# Substitutions in a minibinder against a PaaI family thioesterase

The target is a PaaI family thioesterase from Pseudomonadota.

Target sequence: MSLADTLADIRRRNDWALLPQAVPFAHMLGLRVDVRGESLTCVLPYEPSLIGNPVLPALHGGAVGGFMECAGILHMLWSTDAQSIPKTINFGIDYLLSCRAQDTFANVYVVKLGKRVSNLRIEAWQTTPDKPVVVATMNLLMR

Starting binder sequence: MKAVDYFEMLVERAKDPLKKEAYKHALKIIKALSKKHGVDEFEESELKKMKLAFKNDFITQNEKLKRIRFTAKDIEKDD

Predicted structure:
């Protein structure tokens, strides 16, 4: 079954819990999405294998970075009719605080929805969305 | 291609000891996640994105702000 067919099935059924499985990197990370009304929150569930610094402890920056990029991609697949995974044009990430050994959540804000390019801000948090631990920006080529 | 095989190759080829250790750590994480979630085949473009993401371990002991930027050109680069 093609990616386009998979996305069409998810969209037709509103079965958004399956969305991360359509993006291999998101699937490998174990990402989940929580769709509530007109919003989507992406979740990186904690597991011990995600630990990068065992002393703190803290999640591996690469796992968190991958999570943030995938969150932007998943948001655009959820909020648009894209038939394929949008390509990352550029990605910028600022690690503000260490991510503790717990679940991490991301909210995605579409700063500009262009015909070919979407500009996103992603904010990851662990305790409250008002106090993000990591922030990112990205531009995606919509396909 | 399997992400484990790709990262084993990165570990083998890395000449910089710090980069080699970073890839070893990434490989450990990828083995565990791939096994747990049952995902083992990736397109080359996905593997290159994973390489770029996992190459950098940015958690500092002092929790200083770290800023990373990359572009589509950086994603396609070889090490």
């Amino acid at each position: 079954m093609s990616l386009a067919d998979t996305l069409a099935d998810i969209r037709r059924r509103n079965d958004w819990a399956l969305l991360p499985q359509a993006v291999p990197f998101a699937h490998m990370l174990g990402l989940r999405v929580d769709v509530r009304g007109e919003s989507l929150t992406c979740v990186l569930p904690y597991e011990p294998s995600l630990i990068g610094n065992p002393v703190l402890p803290a999640l591996h920056g690469g796992a968190v970075g991958g999570f943030m990029e995938c969150a932007g991609i998943l948001h655009m697949l959820w909020s648009t009719d894209a038939q394929s995974i949008p390509k990352t044009i550029n990605f910028g990430i600022d690690y503000l605080l260490s991510c503790r050994a717990q679940d991490t959540f991301a909210n995605v804000y579409v700063v500009k929805l262009g015909k070919r390019v979407s500009n996103l801000r992603i904010e990851a948090w662990q305790t409250t969305p008002d106090k993000p631990v990591v922030v990112a920006t990205m531009n995606l080529l919509m396909r | 291609m399997k992400a484990v095989d790709y990262f084993e190759m990165l570990v083998e080829r890395a000449k910089d000891p710090l980069k080699k250790e970073a890839y070893k750590h990434a490989l450990k994480i990828i083995k565990a996640l791939s096994k747990k979630h049952g995902v083992d085949e990736f397109e080359e473009s996905e593997l290159k994105k994973m390489k770029l993401a996992f190459k950098n371990d940015f958690i500092t002991q002092n929790e200083k702000l770290k800023r990373i930027r990359f572009t589509a050109k950086d994603i396609e680069k070889d090490d």

All structures and binding outcomes here are computed predictions, not assay results.

## E46L+K49I+F54H

In binder helix 3, E46 grazes target F25 and I85, K49 forms a salt bridge with target E69, and F54 rests against target F25, G62 and A63.

This mutant is predicted to underperform the starting design by a wide margin, so the start remains the working design. No reliable bound structure emerges. Losing a charge pair while making a hydrophobic contact more polar could be costly, but the individual effects cannot be separated.

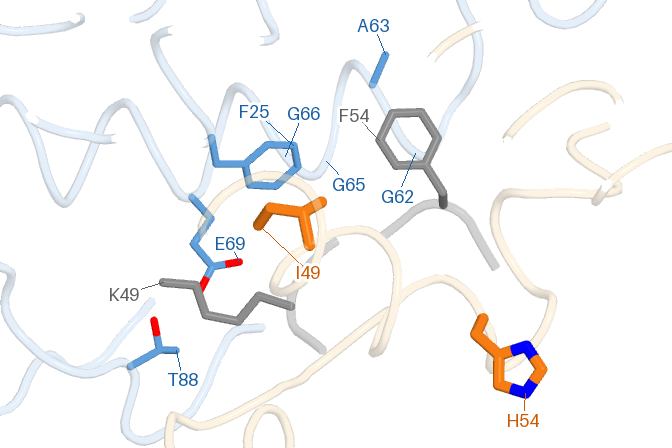
K49I+F54H laid onto the earlier pose near target F25, G62 and E69, with old side chains gray, new ones orange and target residues blue. Here and below, any dashes link polar atoms that lie close in one sampled model; the text goes by what most predictions agree on, which may be fewer bonds.

## E46R+K66I+F70Y

Binder E46 makes only glancing contact. Binder K66, in a loop, and F70, in the strand, form backbone hydrogen bonds with target Y95 and F91, respectively.

From what the model says, these substitutions likely have no net effect on binding, and they are dropped. R46 meets target F25 and pairs with target E69, Y70 also hydrogen-bonds to E69, and I66 leans on target Y95. Losses elsewhere, including binder F54's contact with target F25, may offset these additions.

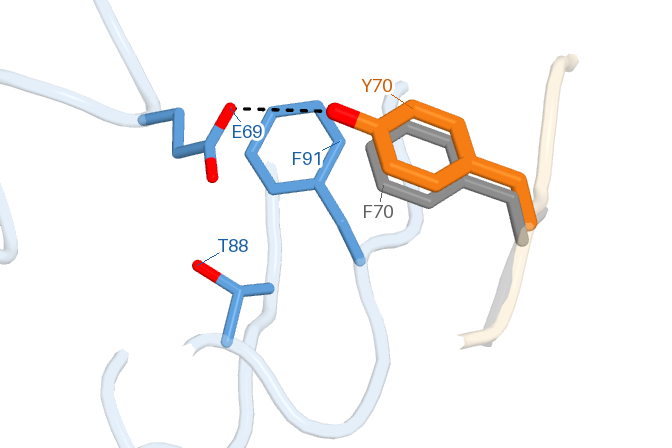
F70Y beside target E69, T88 and F91.

## K66G+R67H+I68Y

Where the binder's loop enters its strand, K66 and I68 bond to the backbone of target Y95 and I93, while R67 forms a salt bridge with target D94.

With these substitutions, the target should find the binder an essentially unchanged partner, so the working design stands. The backbone bonds persist, and H67 hydrogen-bonds to target D94. Pairing through the main chain probably explains the tolerance for such different side chains.

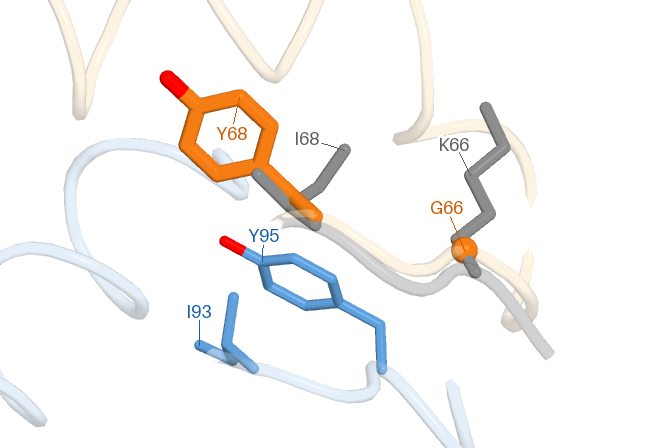
K66G+I68Y with target I93 and Y95.

## F42M+E46L+F54W

Binder F42, in a loop, covers target P24 and M28. In helix 3, E46 brushes target F25, and F54 sits against target F25, G62 and A63.

If tested, this mutant is expected to come out far behind the working design, and it is set aside. M42 retains the old contacts, but L46 finds no stable partner. W54 leaves target F25 for H60 and bonds to the target G62 backbone, which binder N56 releases. The larger ring may fit poorly, although E46L, shared with the first mutant, could also be responsible.

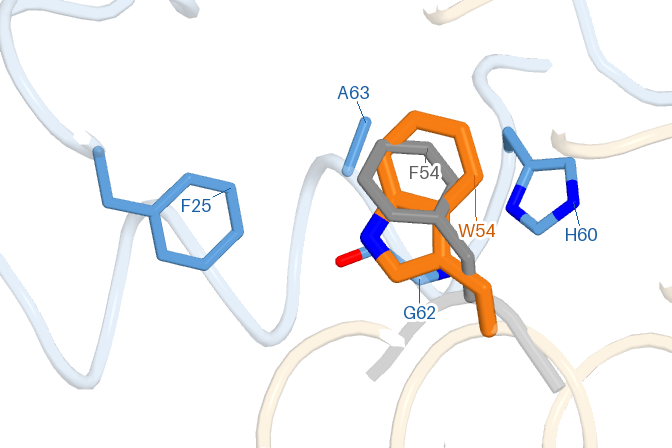
F54W among target F25, H60, G62 and A63.

## L33F+D57E+F58N

Binder L33, in helix 2, nestles among target M28, L29, E47 and L50. In helix 3, D57 touches target H60, and F58 has no lasting contact.

The short version of the prediction: likely worse binding, so nothing is kept. F33 and E57 meet the same target residues as before, and N58 stays uninvolved. The contacts do not explain the decline.

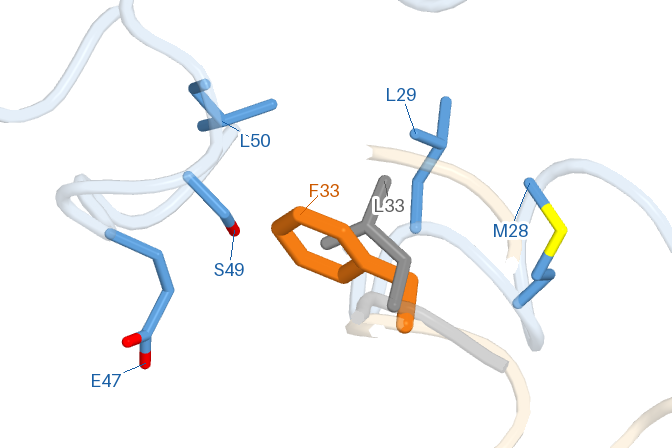
L33F with target M28, L29, E47 and L50.

## H37Y+V39M

Binder H37, late in helix 2, hydrogen-bonds to the target M28 backbone and touches target G30. V39, in the following loop, lies on target H27 and M28.

Seemingly, the mutant's predicted affinity is about the same as that of the working design, which stays. Y37 trades the backbone bond for one to target E47 and lies along target L29 and G30, while M39 extends to target P24. This edge appears to have room for larger side chains without rewarding them.

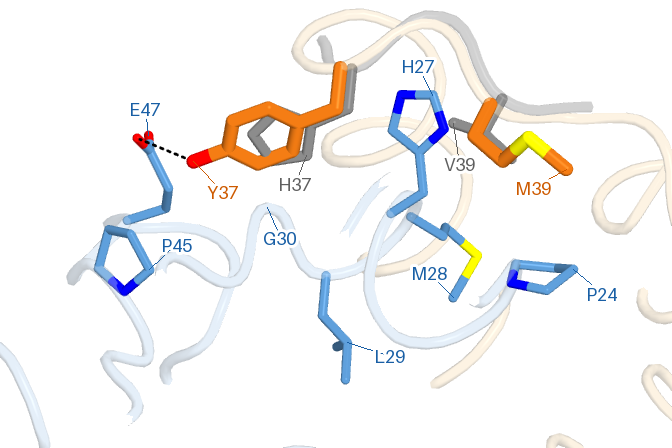
H37Y+V39M near target P24, H27, M28, G30 and E47.

## F42W+D57H

Binder loop residue F42 contacts target P24 and M28, and D57 in helix 3 contacts target H60.

The mutant's modelled binding falls short of the working design's, and it is dropped. W42 adds target F25, and H57 reaches target G61 and G62. However, binder K49 loses its salt bridge to target E69, and the binder's hydrogen bonds to the backbone of target M28 and G62 disappear. The extra bulk may disturb the surrounding fit.

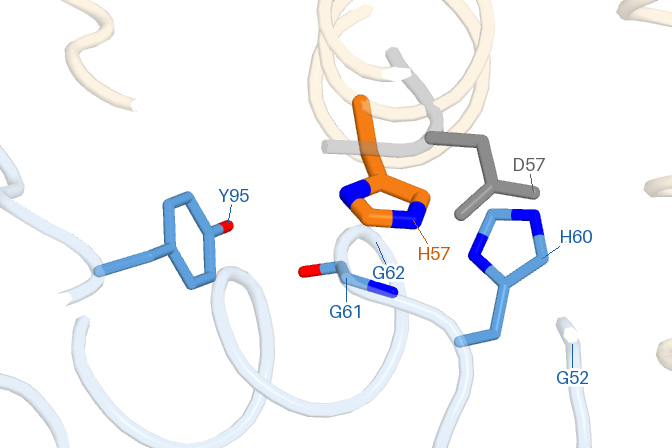
D57H beside target H60, G61 and G62.

## K36F+F54Q+R69Q

Binder K36 in helix 2 and R69 in the strand form salt bridges with target E47 and D94, respectively. Binder F54 lies against target F25, G62 and A63.

According to the model, this combination likely diminishes binding sharply, and it is not carried forward. The binder cannot be placed with confidence. Removing both positive charges may contribute, but this is also another steep decline accompanying replacement of F54, which suggests that a polar side chain suits that site poorly.

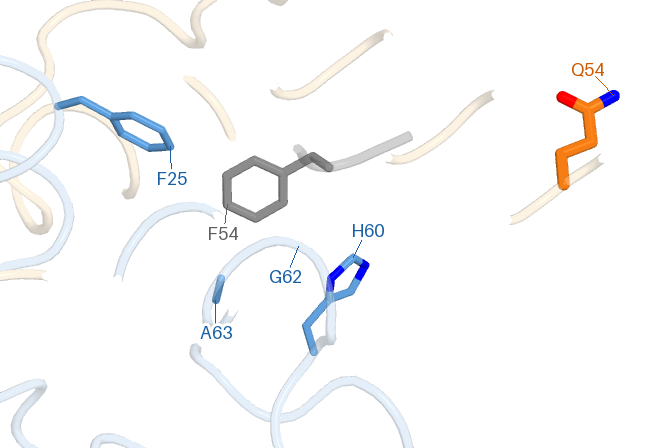
F54Q laid onto the earlier pose near target F25, H60, G62 and A63.

## K36E+I59R

Binder K36 pairs with target E47, and I59 in helix 3 touches target S98.

If this pair is engineered in, the target is predicted to find the binder about as tight a partner as before, so the working design stands. E36 puts a like charge near target E47, and R59 only skims target G52 and N53. The original salt bridge may be worth little, or a new hydrogen bond from binder H37 to target E47 may compensate.

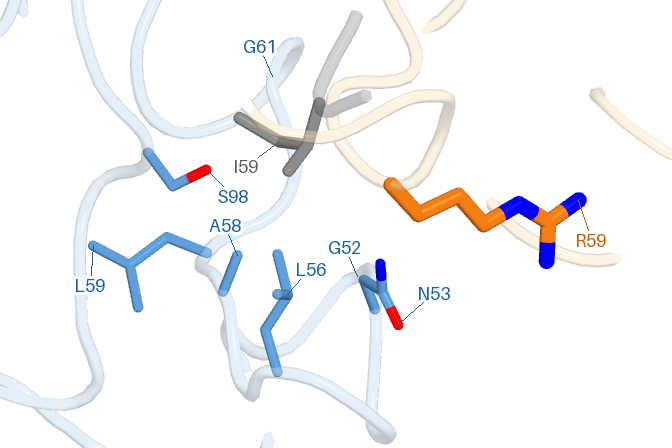
I59R with target G52, N53 and S98.

## H37G+K49N

Binder H37 ties helix 2 to the target M28 backbone, and K49 links helix 3 to target E69 through a salt bridge.

In a test, this mutant is expected to finish behind the working design, so it is left out. G37 makes no sustained contact, N49 offers target E69 a neutral hydrogen bond, and binder V39 slips off target M28. The lost contacts, the missing charge and glycine's tendency to loosen helices could each contribute.

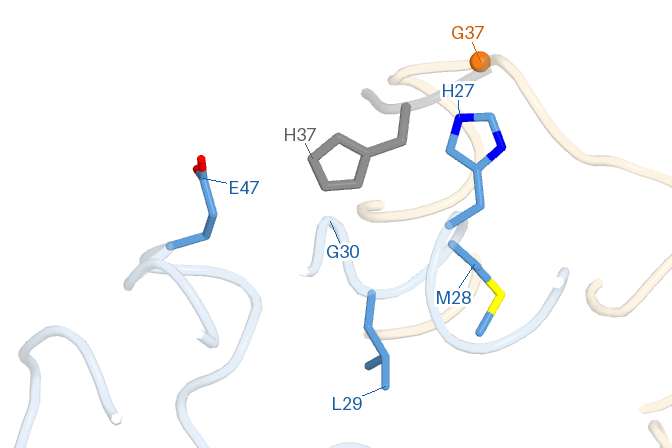
H37G near target M28, G30 and E47.

## I68L+R69M

In the binder strand, I68 pairs with the target I93 backbone. R69 bonds to that backbone too, touches target G92 and forms a salt bridge with target D94.

The prediction in short: likely no change, and neither substitution is kept. Neither L68 nor M69 holds a stable contact, and binder T71 and I75 come away from target N90 and T88. The contacts do not explain why so much loss is tolerated.

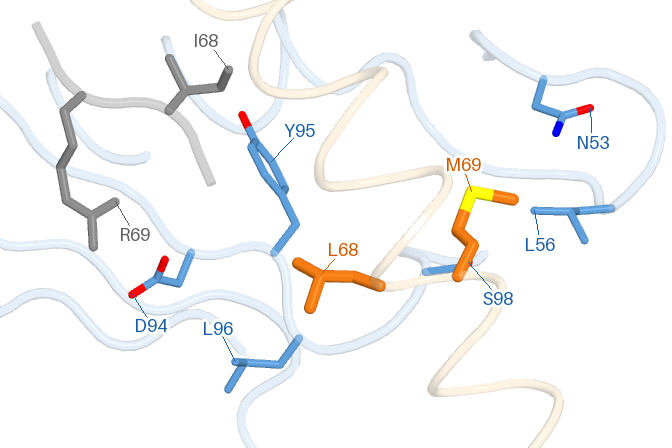
I68L+R69M, with the old binder laid onto the new pose, near target D94, Y95 and L96.

## A53H+F54L+D57G

All three positions lie in binder helix 3. A53 scarcely reaches target F25, G62 and G66, F54 contacts target F25, G62 and A63, and D57 touches target H60.

The mutant's computed affinity appears higher, and it becomes the working design. H53 fits against target G62, G65, G66 and F91, hydrogen-bonding to target E69 and the G66 backbone. L54 contacts target H60 and G62, and G57 makes a backbone bond with target G61.

Histidine plausibly fills space left open by the target's glycines, while G57 may allow a closer approach. Leucine keeps position 54 nonpolar without tryptophan's bulk. No one substitution can be given the credit.

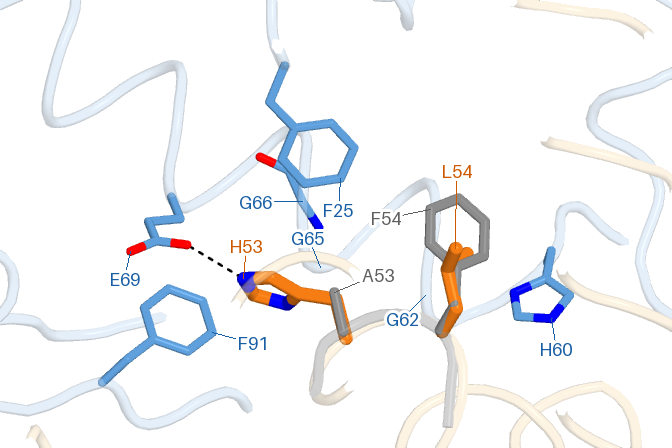
A53H+F54L among target H60, G62, G66, E69 and F91.

## H25F+F42Y+R67H

In the new working design, H25 of helix 2 lies on target G52 and H60, F42 covers target P24 and M28, and R67 pairs with target D94.

This mutant's predicted binding parallels that of the working design, which is retained. F25 and Y42 of the binder keep their predecessors' partners, suggesting that similar rings can serve at both sites. H67 hydrogen-bonds to target D94, whose salt bridges to binder positions 67 and 69 vanish at no evident net cost.

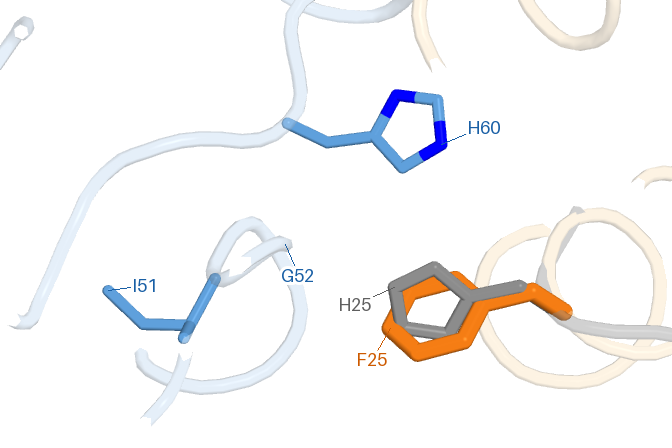
H25F beside target I51, G52 and H60.

## L33R+K66I

Binder L33 sits in a hydrophobic patch of target M28, L29 and L50. Binder K66 rests on target Y95 and bonds to its backbone.

The model indicates that this pair likely diminishes binding, and it is dropped. R33 gains a salt bridge with target E47 and hydrogen bonds to target S49 and the M28 and L29 backbone. I66 preserves the old contacts and appeared earlier in a neutral mutant, so suspicion falls on L33R. Its polar bonds may not repay the cost of stripping water from a charged group.

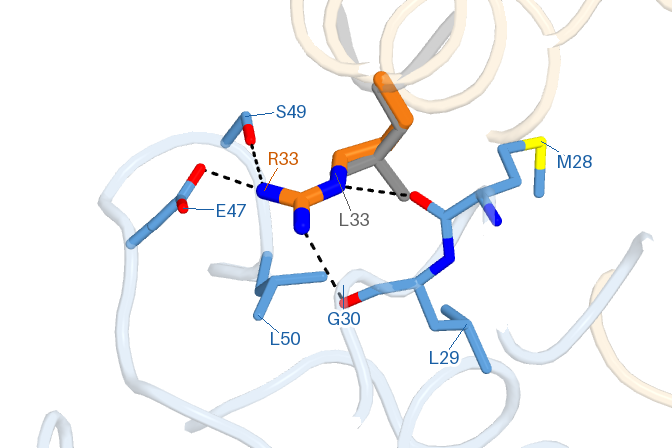
L33R among target M28, L29, E47, S49 and L50.

## H25N+T60V+E63Q

Binder H25 contacts target G52 and H60. In helix 3, T60 touches target Y95 and E63 grazes target S98.

With these substitutions built in, the target should find the binder neither tighter nor looser in the model, so none is kept. N25 hydrogen-bonds to target H60, V60 stays on target Y95, and Q63 has no regular partner. The new bond may replace the lost ring contact, and valine closely matches threonine in shape.

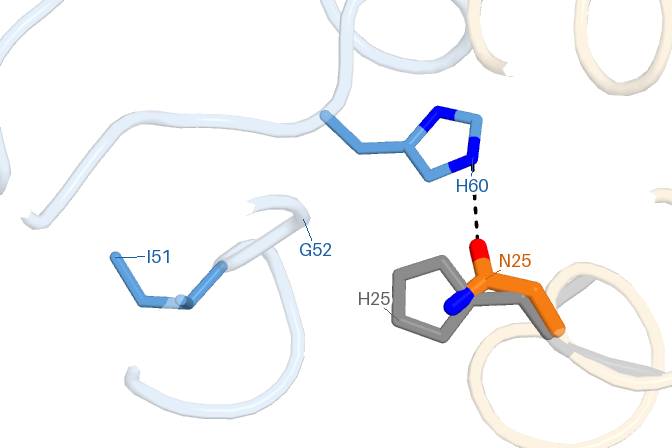
H25N with target I51, G52 and H60.

## L54F+I68Y

Binder L54 in helix 3 touches target H60 and G62. In the strand, I68 lies against target I93 and Y95 and bonds to the I93 backbone.

If tested, this mutant is predicted to come out ahead, and it becomes the working design. The restored F54 adds target F25, M28 and A63 to leucine's contacts. Y68 keeps the backbone bond and spans target F91, I93 and Y95. Both rings probably cover hydrophobic surface more fully. I68Y was earlier part of a neutral mutant, which hints at a larger role for L54F, but neither is tried alone.

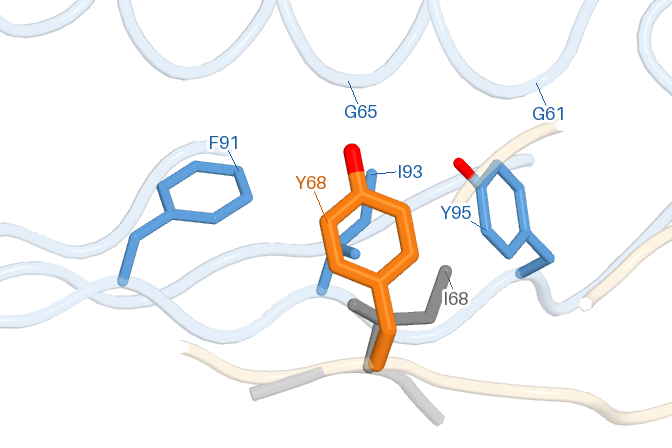
I68Y alongside target F91, I93 and Y95.

## A32S+F42N+F58I

Binder A32 in helix 2 and F58 in helix 3 only brush target S49 and H60, respectively. Loop residue F42 rests on target P24 and M28.

In brief, the prediction is likely worse binding, and the working design stands. S32 remains marginal, I58 has no persistent contact, and N42 hardly reaches target P24. Binder V39 also loses target P24, and binder E46 its bond to the target F25 backbone. Removing the hydrophobic ring at position 42 is the most plausible cause.

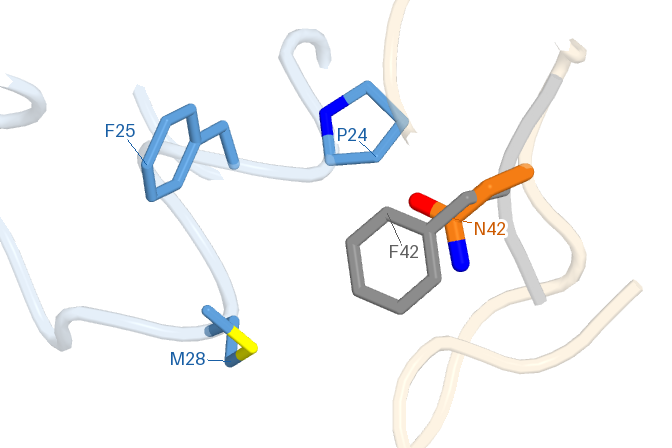
F42N near target P24, F25 and M28.

## The final design: A53H+D57G+I68Y

The best design overall is the one reached with L54F+I68Y, and its predicted binding ranks far above the start's. Position 54 is back to phenylalanine, and the interface is modelled with confidence.

Final sequence: MKAVDYFEMLVERAKDPLKKEAYKHALKIIKALSKKHGVDEFEESELKKMKLHFKNGFITQNEKLKRYRFTAKDIEKDD

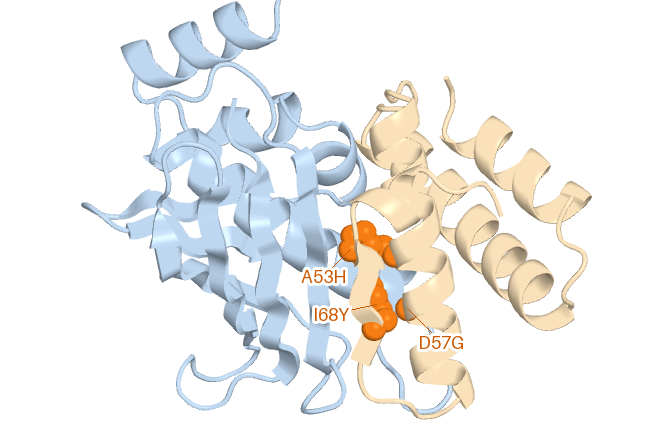
The whole final complex, with the target pale blue, the binder pale orange and the side chains that differ from the start as orange spheres.

## What this target wants from a binder

The predictions favor a helix 3 that fits closely against target F25 and the glycine-rich stretch from G61 to G66. The best combination on the binder is histidine at 53, reaching target E69, phenylalanine at 54 and glycine at 57, with K49 keeping its salt bridge. Leucine is workable at 54. Mutants with histidine, glutamine or tryptophan there rank far lower, and those with larger residues at 57 or no charge at 49 also fall behind.

Around target M28, the predictions favor leucine at binder position 33, phenylalanine or tyrosine at 42, and a hydrogen-bonding ring at 37. They argue against arginine or phenylalanine at 33, glycine at 37, and methionine, tryptophan or asparagine at 42.

Along target I89 to Y95, the favored binder pairs through its backbone and accepts varied side chains, with Y68 covering the hydrophobic face in the best design. Salt bridges to target E47 and D94 appear dispensable. Since every mutant combines substitutions, these preferences are inferences, but overall the predictions favor side chains that fit the available space over those that merely add contacts.